The target is the bacterial sulfur carrier protein ThiS.

Target sequence: MNVRINGKEEALAEGLITIEKLVQDKGLIPERIVVEVNLEVISRENWSKVNLRDDDQIEIVSFVGGG

Starting minibinder sequence: PYNVKVPGVRLLRVEEREEDGRRVLILTIEADGRRYEVVAVGVILRLYRGGEELADIDAPMYYDHIDDSQRPAVIVKIAAVVLRALAQ

All structures and binding effects described here come from computation rather than experiment.

## Candidate 1

With R84L+A85L, predicted affinity decreases sharply relative to the starting design, which serves as the initial reference. Binder Arg84 forms a salt bridge with target Glu36, whereas leucine finds no lasting partner. Beside it on the second helix, binder position 85 moves from target Val34 to Phe63, and the pose shifts. Either the lost charge or the added bulk could be responsible.

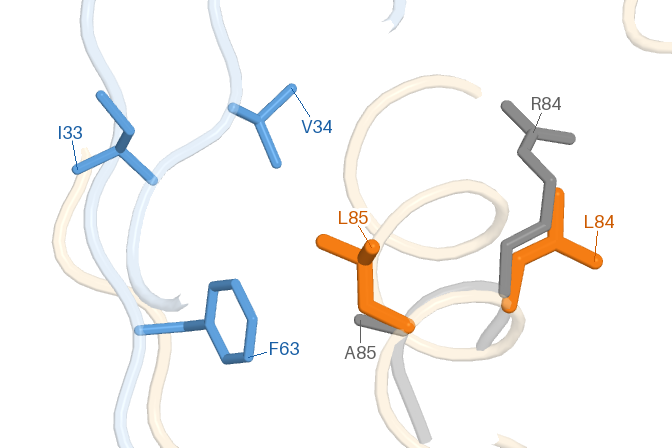
R84L+A85L near target Ile33, Val34 and Phe63, with the old binder overlaid on the new pose (old side chains gray, new ones orange, target residues blue). These views use one predicted model apiece and draw its polar contacts as dashes; only those that persist from model to model count as bonds in the text.

## Candidate 2

R34K+D56A+P60S scores far above the starting design and becomes the reference. Binder positions 34 and 60 make no steady contact with the target before or after. Position 56, on the binder's fifth strand, keeps its backbone hydrogen bond and packing with target Val64, a nonpolar neighbor that plausibly suits alanine better than aspartate. Binder Ile44, Ile57 and Met61 gain contacts with target Val64, Val61 and Ile60, respectively, although no single substitution can be credited.

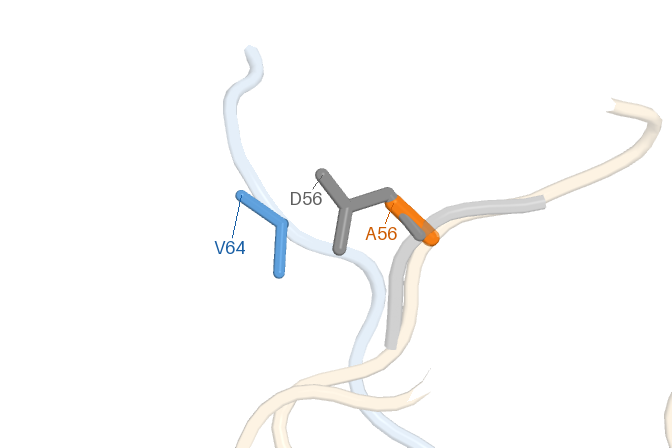
D56A beside target Val64.

## Candidate 3

The predicted effect of D58E+M61Q+R84Y is strongly negative. In the reference, binder Asp58 pairs its backbone with target Ser62, binder Met61 rests against target Ile60, and binder Arg84 bridges to target Glu36. The candidate cannot be placed reliably on the target, so its contacts are unknown, but tyrosine cannot supply the charge for that bridge.

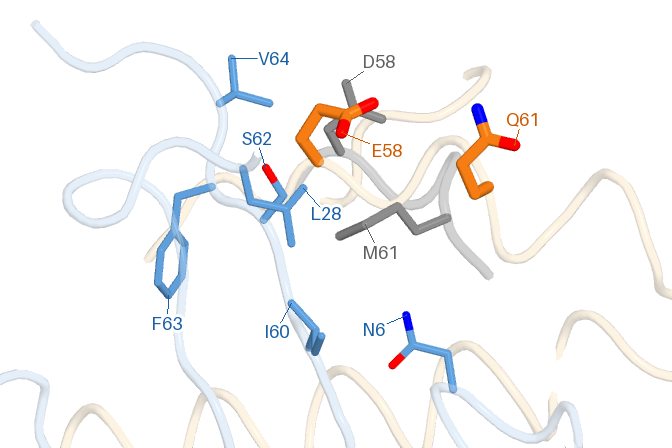
D58E+M61Q laid onto the reference pose, near target Leu28, Ile60, Ser62 and Phe63.

## Candidate 4

Predicted binding is greatly reduced by A56F+Y62H+R84F. Binder Tyr62, on the first helix, hydrogen-bonds to target Asn6 and Glu59 and also touches target Val61. The smaller histidine keeps the bond to Glu59 but loses the other bond and the Val61 contact. Binder Phe84 trades the salt bridge for contact with target Val41, while binder Phe56 retains only its backbone bond to target Val64. These losses may add up.

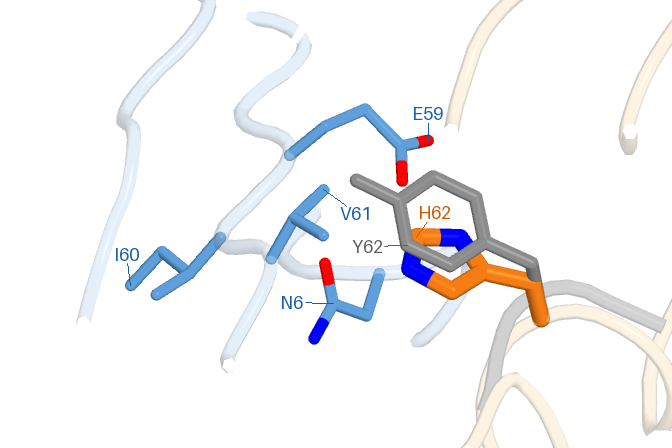
Y62H among target Asn6, Glu59, Ile60 and Val61, with the old binder overlaid on the new pose.

## Candidate 5

I57V+Y62W scores below the reference. Binder Val57 still reaches target Val61 and Phe63. Binder Trp62 lies against target Asn6 and Glu59, but its hydrogen bond goes to the backbone of target Ile60. Packing is also lost at binder Ile44, Lys77 and Ala85, suggesting that the larger ring, the shorter strand residue or both disturb the wider fit.

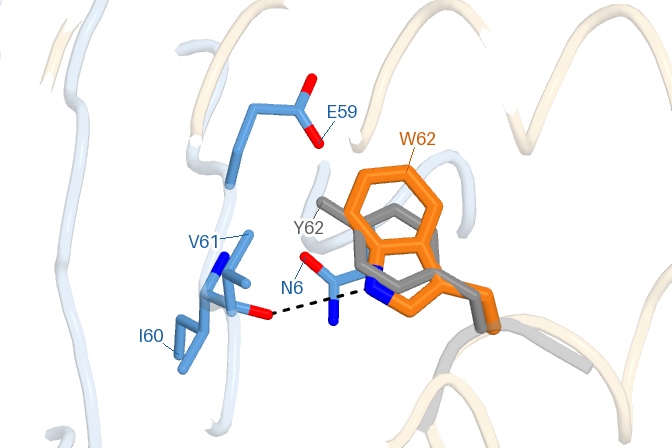
Y62W with target Asn6, Glu59, Ile60 and Val61.

## Candidate 6

V43P+I78P leaves predicted binding essentially unchanged and is not retained. Binder position 43 lies in a loop with no regular target partner, and binder Pro78 touches target Val61 as isoleucine does, although proline often strains a helix. A new salt bridge from binder Asp64 to target Lys8 may offset several losses, including the hydrogen bond from binder Tyr62 to target Asn6.

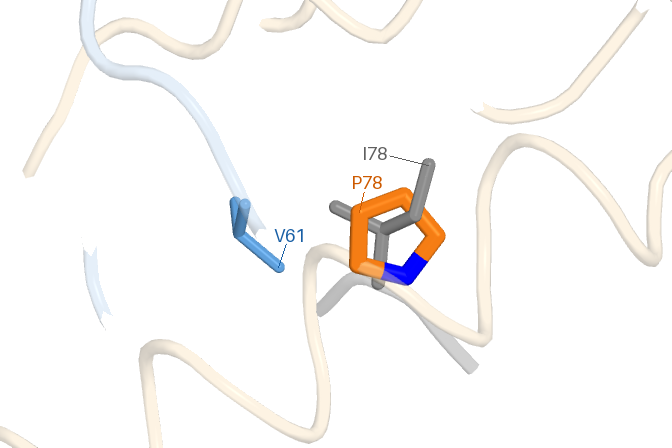
I78P next to target Val61.

## Candidate 7

The predicted effect of A55S+A56V is neutral, so the reference stands. Binder Ser55 only grazes target Phe63, against which alanine packs, and binder Ile44 loses touch with target Val64. Binder Val56 preserves both the packing and the backbone bond with Val64. Because strand pairing uses main-chain atoms, it probably leaves some freedom in the choice of side chains.

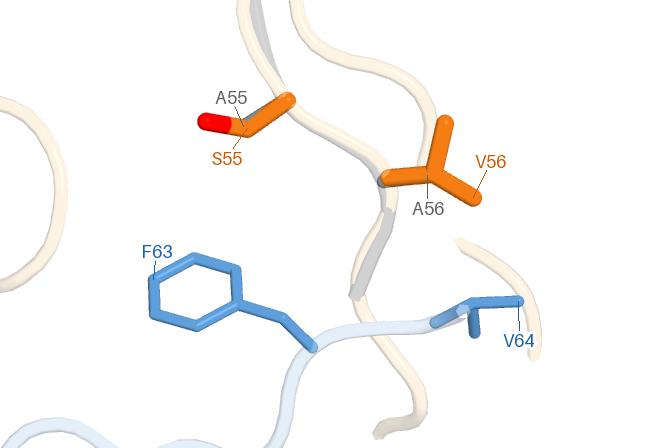
A55S+A56V alongside target Phe63 and Val64.

## Candidate 8

Predicted affinity decreases with M61Y+K77R. Binder Tyr61 keeps the contact with target Ile60, adds packing with target Asn6 and Lys26, and hydrogen-bonds to the latter. Binder Arg77 maintains the salt bridge that lysine makes with target Glu59. The contacts do not explain the decrease: a busier interface need not be a more favorable one.

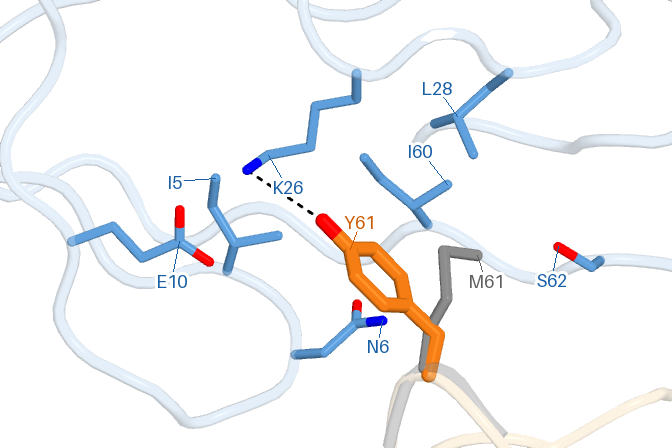
M61Y amid target residues including Asn6, Lys26 and Ile60.

## Candidate 9

Y62L+R84N+Q88I has a negative predicted effect. Binder Leu62 finds nonpolar partners in target Leu28, Ile60 and Val61 but gives up the hydrogen bond to target Glu59, which also loses its salt bridge with binder Lys77. Binder Asn84 offers target Glu36 a neutral hydrogen bond in place of an ion pair, and the binder's terminal Ile88 lets go of target Val41. New contacts from binder Tyr2 apparently fail to compensate.

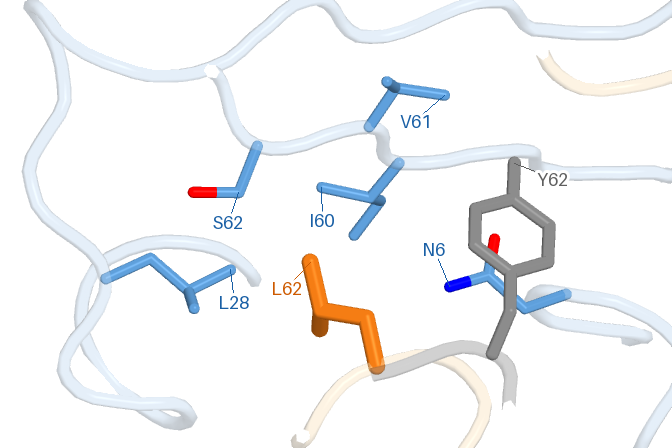
Y62L near target Asn6, Leu28, Ile60 and Val61, with the old binder overlaid on the new pose.

## Candidate 10

P7F+Y62S+V81D scores far below the reference. Binder Phe7 keeps the loop's contact with target Leu39, but binder Ser62 scarcely reaches target Asn6 and makes neither of tyrosine's hydrogen bonds. Binder Asp81 inherits valine's place against target Glu36, Glu59 and Val61, putting one carboxylate close to two others. Charge repulsion and the missing ring are both likely contributors.

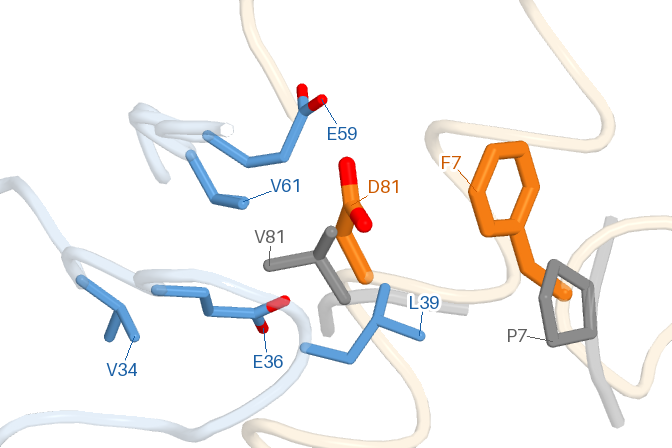
P7F+V81D with target Val34, Glu36, Leu39, Glu59 and Val61.

## Candidate 11

With M61F+A85Y, predicted affinity stays about level, and the reference is kept. Binder Phe61 extends methionine's contact with target Ile60 to Asn6 and Lys26. Binder Tyr85 adds target Phe63 to alanine's partners, Val34 and Val41. Both sites seem to have room for an aromatic ring, though the extra packing brings no net gain.

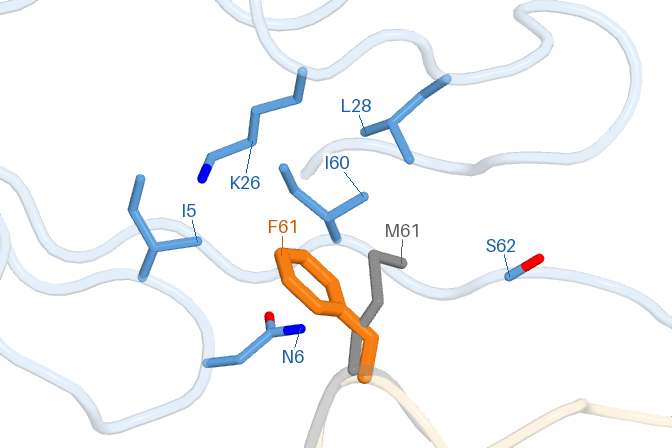
M61F surrounded by target residues including Asn6, Lys26 and Ile60.

## Candidate 12

M61V+R84E+Q88R reduces predicted binding. Binder Val61 loses target Ile60 and merely brushes target Ser62. Binder Glu84 brings a like charge near target Glu36, probably turning attraction into repulsion, although it bonds to the backbone of target Val41. Binder Arg88 preserves glutamine's contacts with that valine. The unaltered binder Tyr62 also loses its hydrogen bonds, so the cost may be spread across the interface.

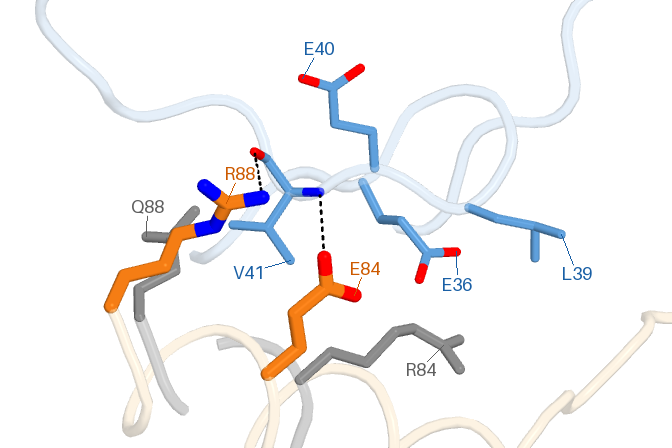
R84E+Q88R facing target Glu36, Leu39, Glu40 and Val41.

## Candidate 13

For Y62L+V81Q+R84W, predicted affinity decreases steeply. No dependable pose emerges, so new contacts cannot be assigned. In the reference, binder Tyr62, Val81 and Arg84 together engage target Glu36 and Glu59, and replacing them all plausibly removes much of the match to this acidic patch.

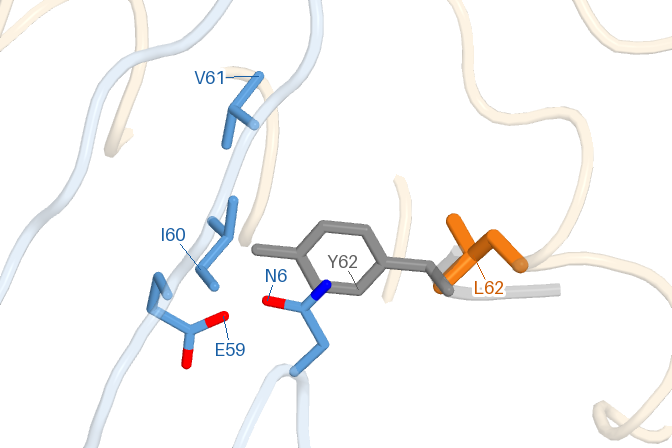
Y62L laid onto the reference pose, beside target Asn6, Glu59, Ile60 and Val61.

## Candidate 14

The predicted effect of P7Q+Y62F+K77E is negative. Binder Gln7 still meets target Leu39. Binder Phe62 packs against target Asn6, Ile60 and Val61 but lacks the hydroxyl for tyrosine's hydrogen bonds. Binder Glu77 replaces the salt bridge to target Glu59 with a like charge. That glutamate thus loses two polar partners at once, a reasonable explanation that singles out neither substitution.

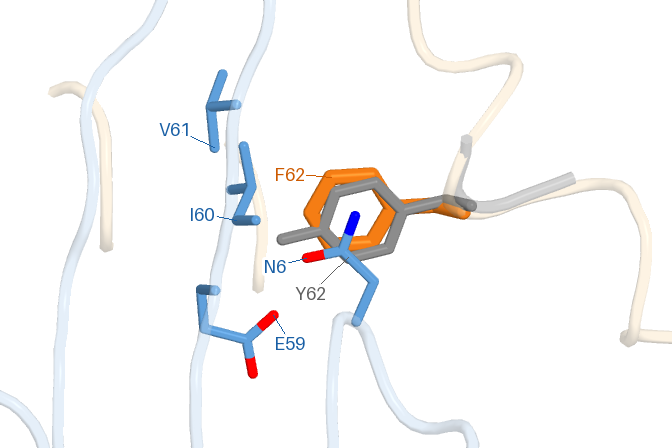
Y62F against target Asn6, Glu59, Ile60 and Val61.

## Candidate 15

V82L+Q88L scores below the reference. Binder Leu82 contacts target Phe63 as valine does. Binder Leu88, however, forfeits both glutamine's packing against target Val41 and its hydrogen bond to that residue's backbone. Isoleucine behaves likewise in candidate 9, suggesting that a hydrogen-bonding side chain holds this terminus in place, though crowding at binder position 82 cannot be excluded.

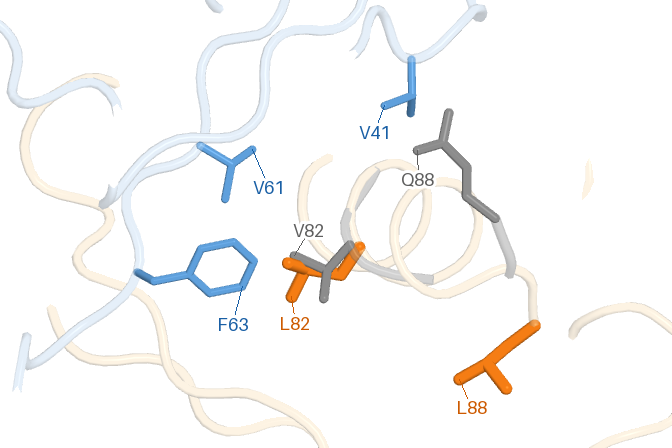
V82L+Q88L with target Val41, Val61 and Phe63.

## Candidate 16

Predicted affinity increases with G50N+D68E, and this candidate becomes the reference. Neither binder position 50, in a loop, nor 68, in the second helix, engages the target consistently before or after. The contacts offer no explanation. An effect on the binder's own fold is conceivable, since glutamate generally suits helices better than aspartate.

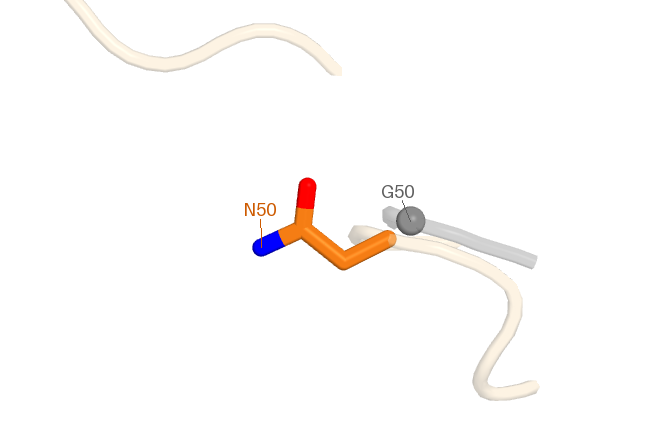
G50N, with no target residue near enough to be drawn.

## Candidate 17

M61Y+Y62M has a strongly negative predicted effect against the new reference. Binder Tyr61 exchanges methionine's nonpolar contacts with target Leu28 and Ile60 for packing with target Asn6 and a hydrogen bond to target Lys26. Binder Met62 touches only Asn6, losing both hydrogen bonds and the packing with target Glu59 and Val61. The first helix thus appears to surrender much of its hold.

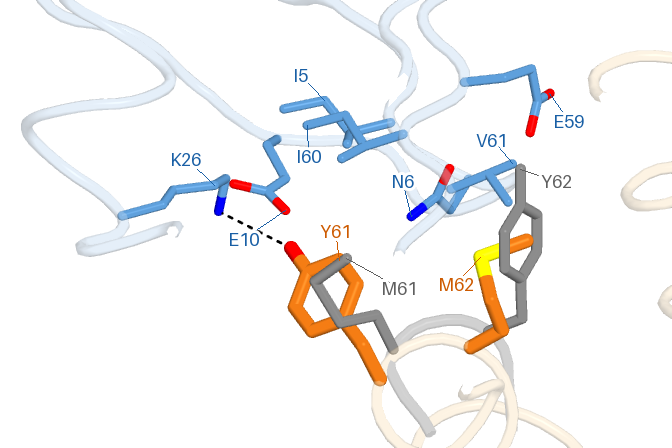
M61Y+Y62M near target Asn6, Lys26, Glu59, Ile60 and Val61.

## Candidate 18

Predicted binding is about the same with A56R+I57L, which is not adopted. Binder Arg56 keeps the backbone bond and packing with target Val64, again suggesting a tolerant position. Binder Leu57 retains target Phe63 but loses target Val61, and binder Ile44 parts from target Val64, at no evident cost.

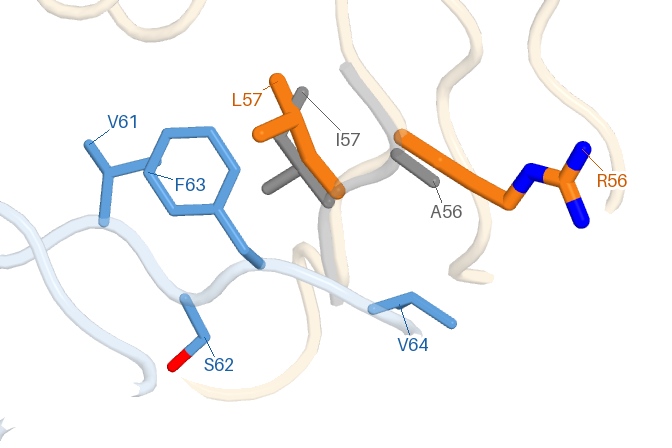
A56R+I57L along target Val61, Ser62, Phe63 and Val64.

## What the predictions favor

The best design overall is candidate 16, which carries R34K+G50N+D56A+P60S+D68E. It scores far above the starting design, and its interface is predicted with confidence.

Final sequence: PYNVKVPGVRLLRVEEREEDGRRVLILTIEADGKRYEVVAVGVILRLYRNGEELAAIDASMYYDHIDESQRPAVIVKIAAVVLRALAQ

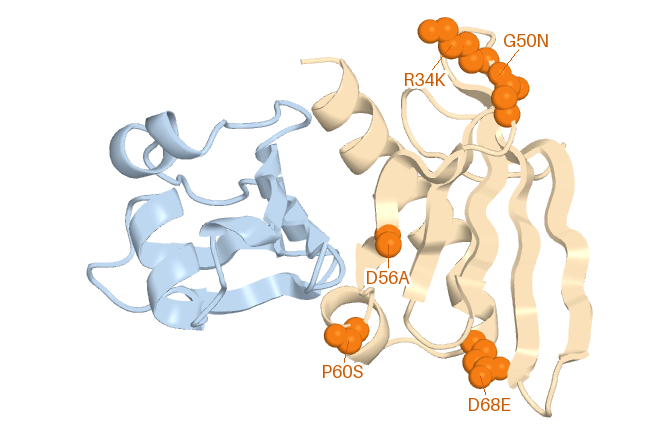
The final complex, with the target pale blue, the binder pale orange and the side chains that differ from the start as orange spheres.

The predictions favor a binder strand whose backbone at positions 56 and 58 pairs with target Val64 and Ser62, while nonpolar binder residues at 55, 57, 78 and 82 cover target Val61 and Phe63. Binder position 56 accepts alanine, valine or arginine. Binder Met61 and Ala85 add nonpolar packing, and enlarging both to aromatics gains nothing.

Around this core, the preferred binder side chains match the target's polar groups: Tyr62 for hydrogen bonds to target Asn6 and Glu59, Lys77 and Arg84 for salt bridges to target Glu59 and Glu36, nonpolar Val81 against both acids, and Gln88 for the backbone of target Val41. Every candidate replacing one of these scores below its reference, though always with other substitutions present. In the binder, the predictions argue against acidic residues at 77, 81 or 84, aliphatic residues at 88, and giving up Tyr62 or Arg84 for hydrophobic contact.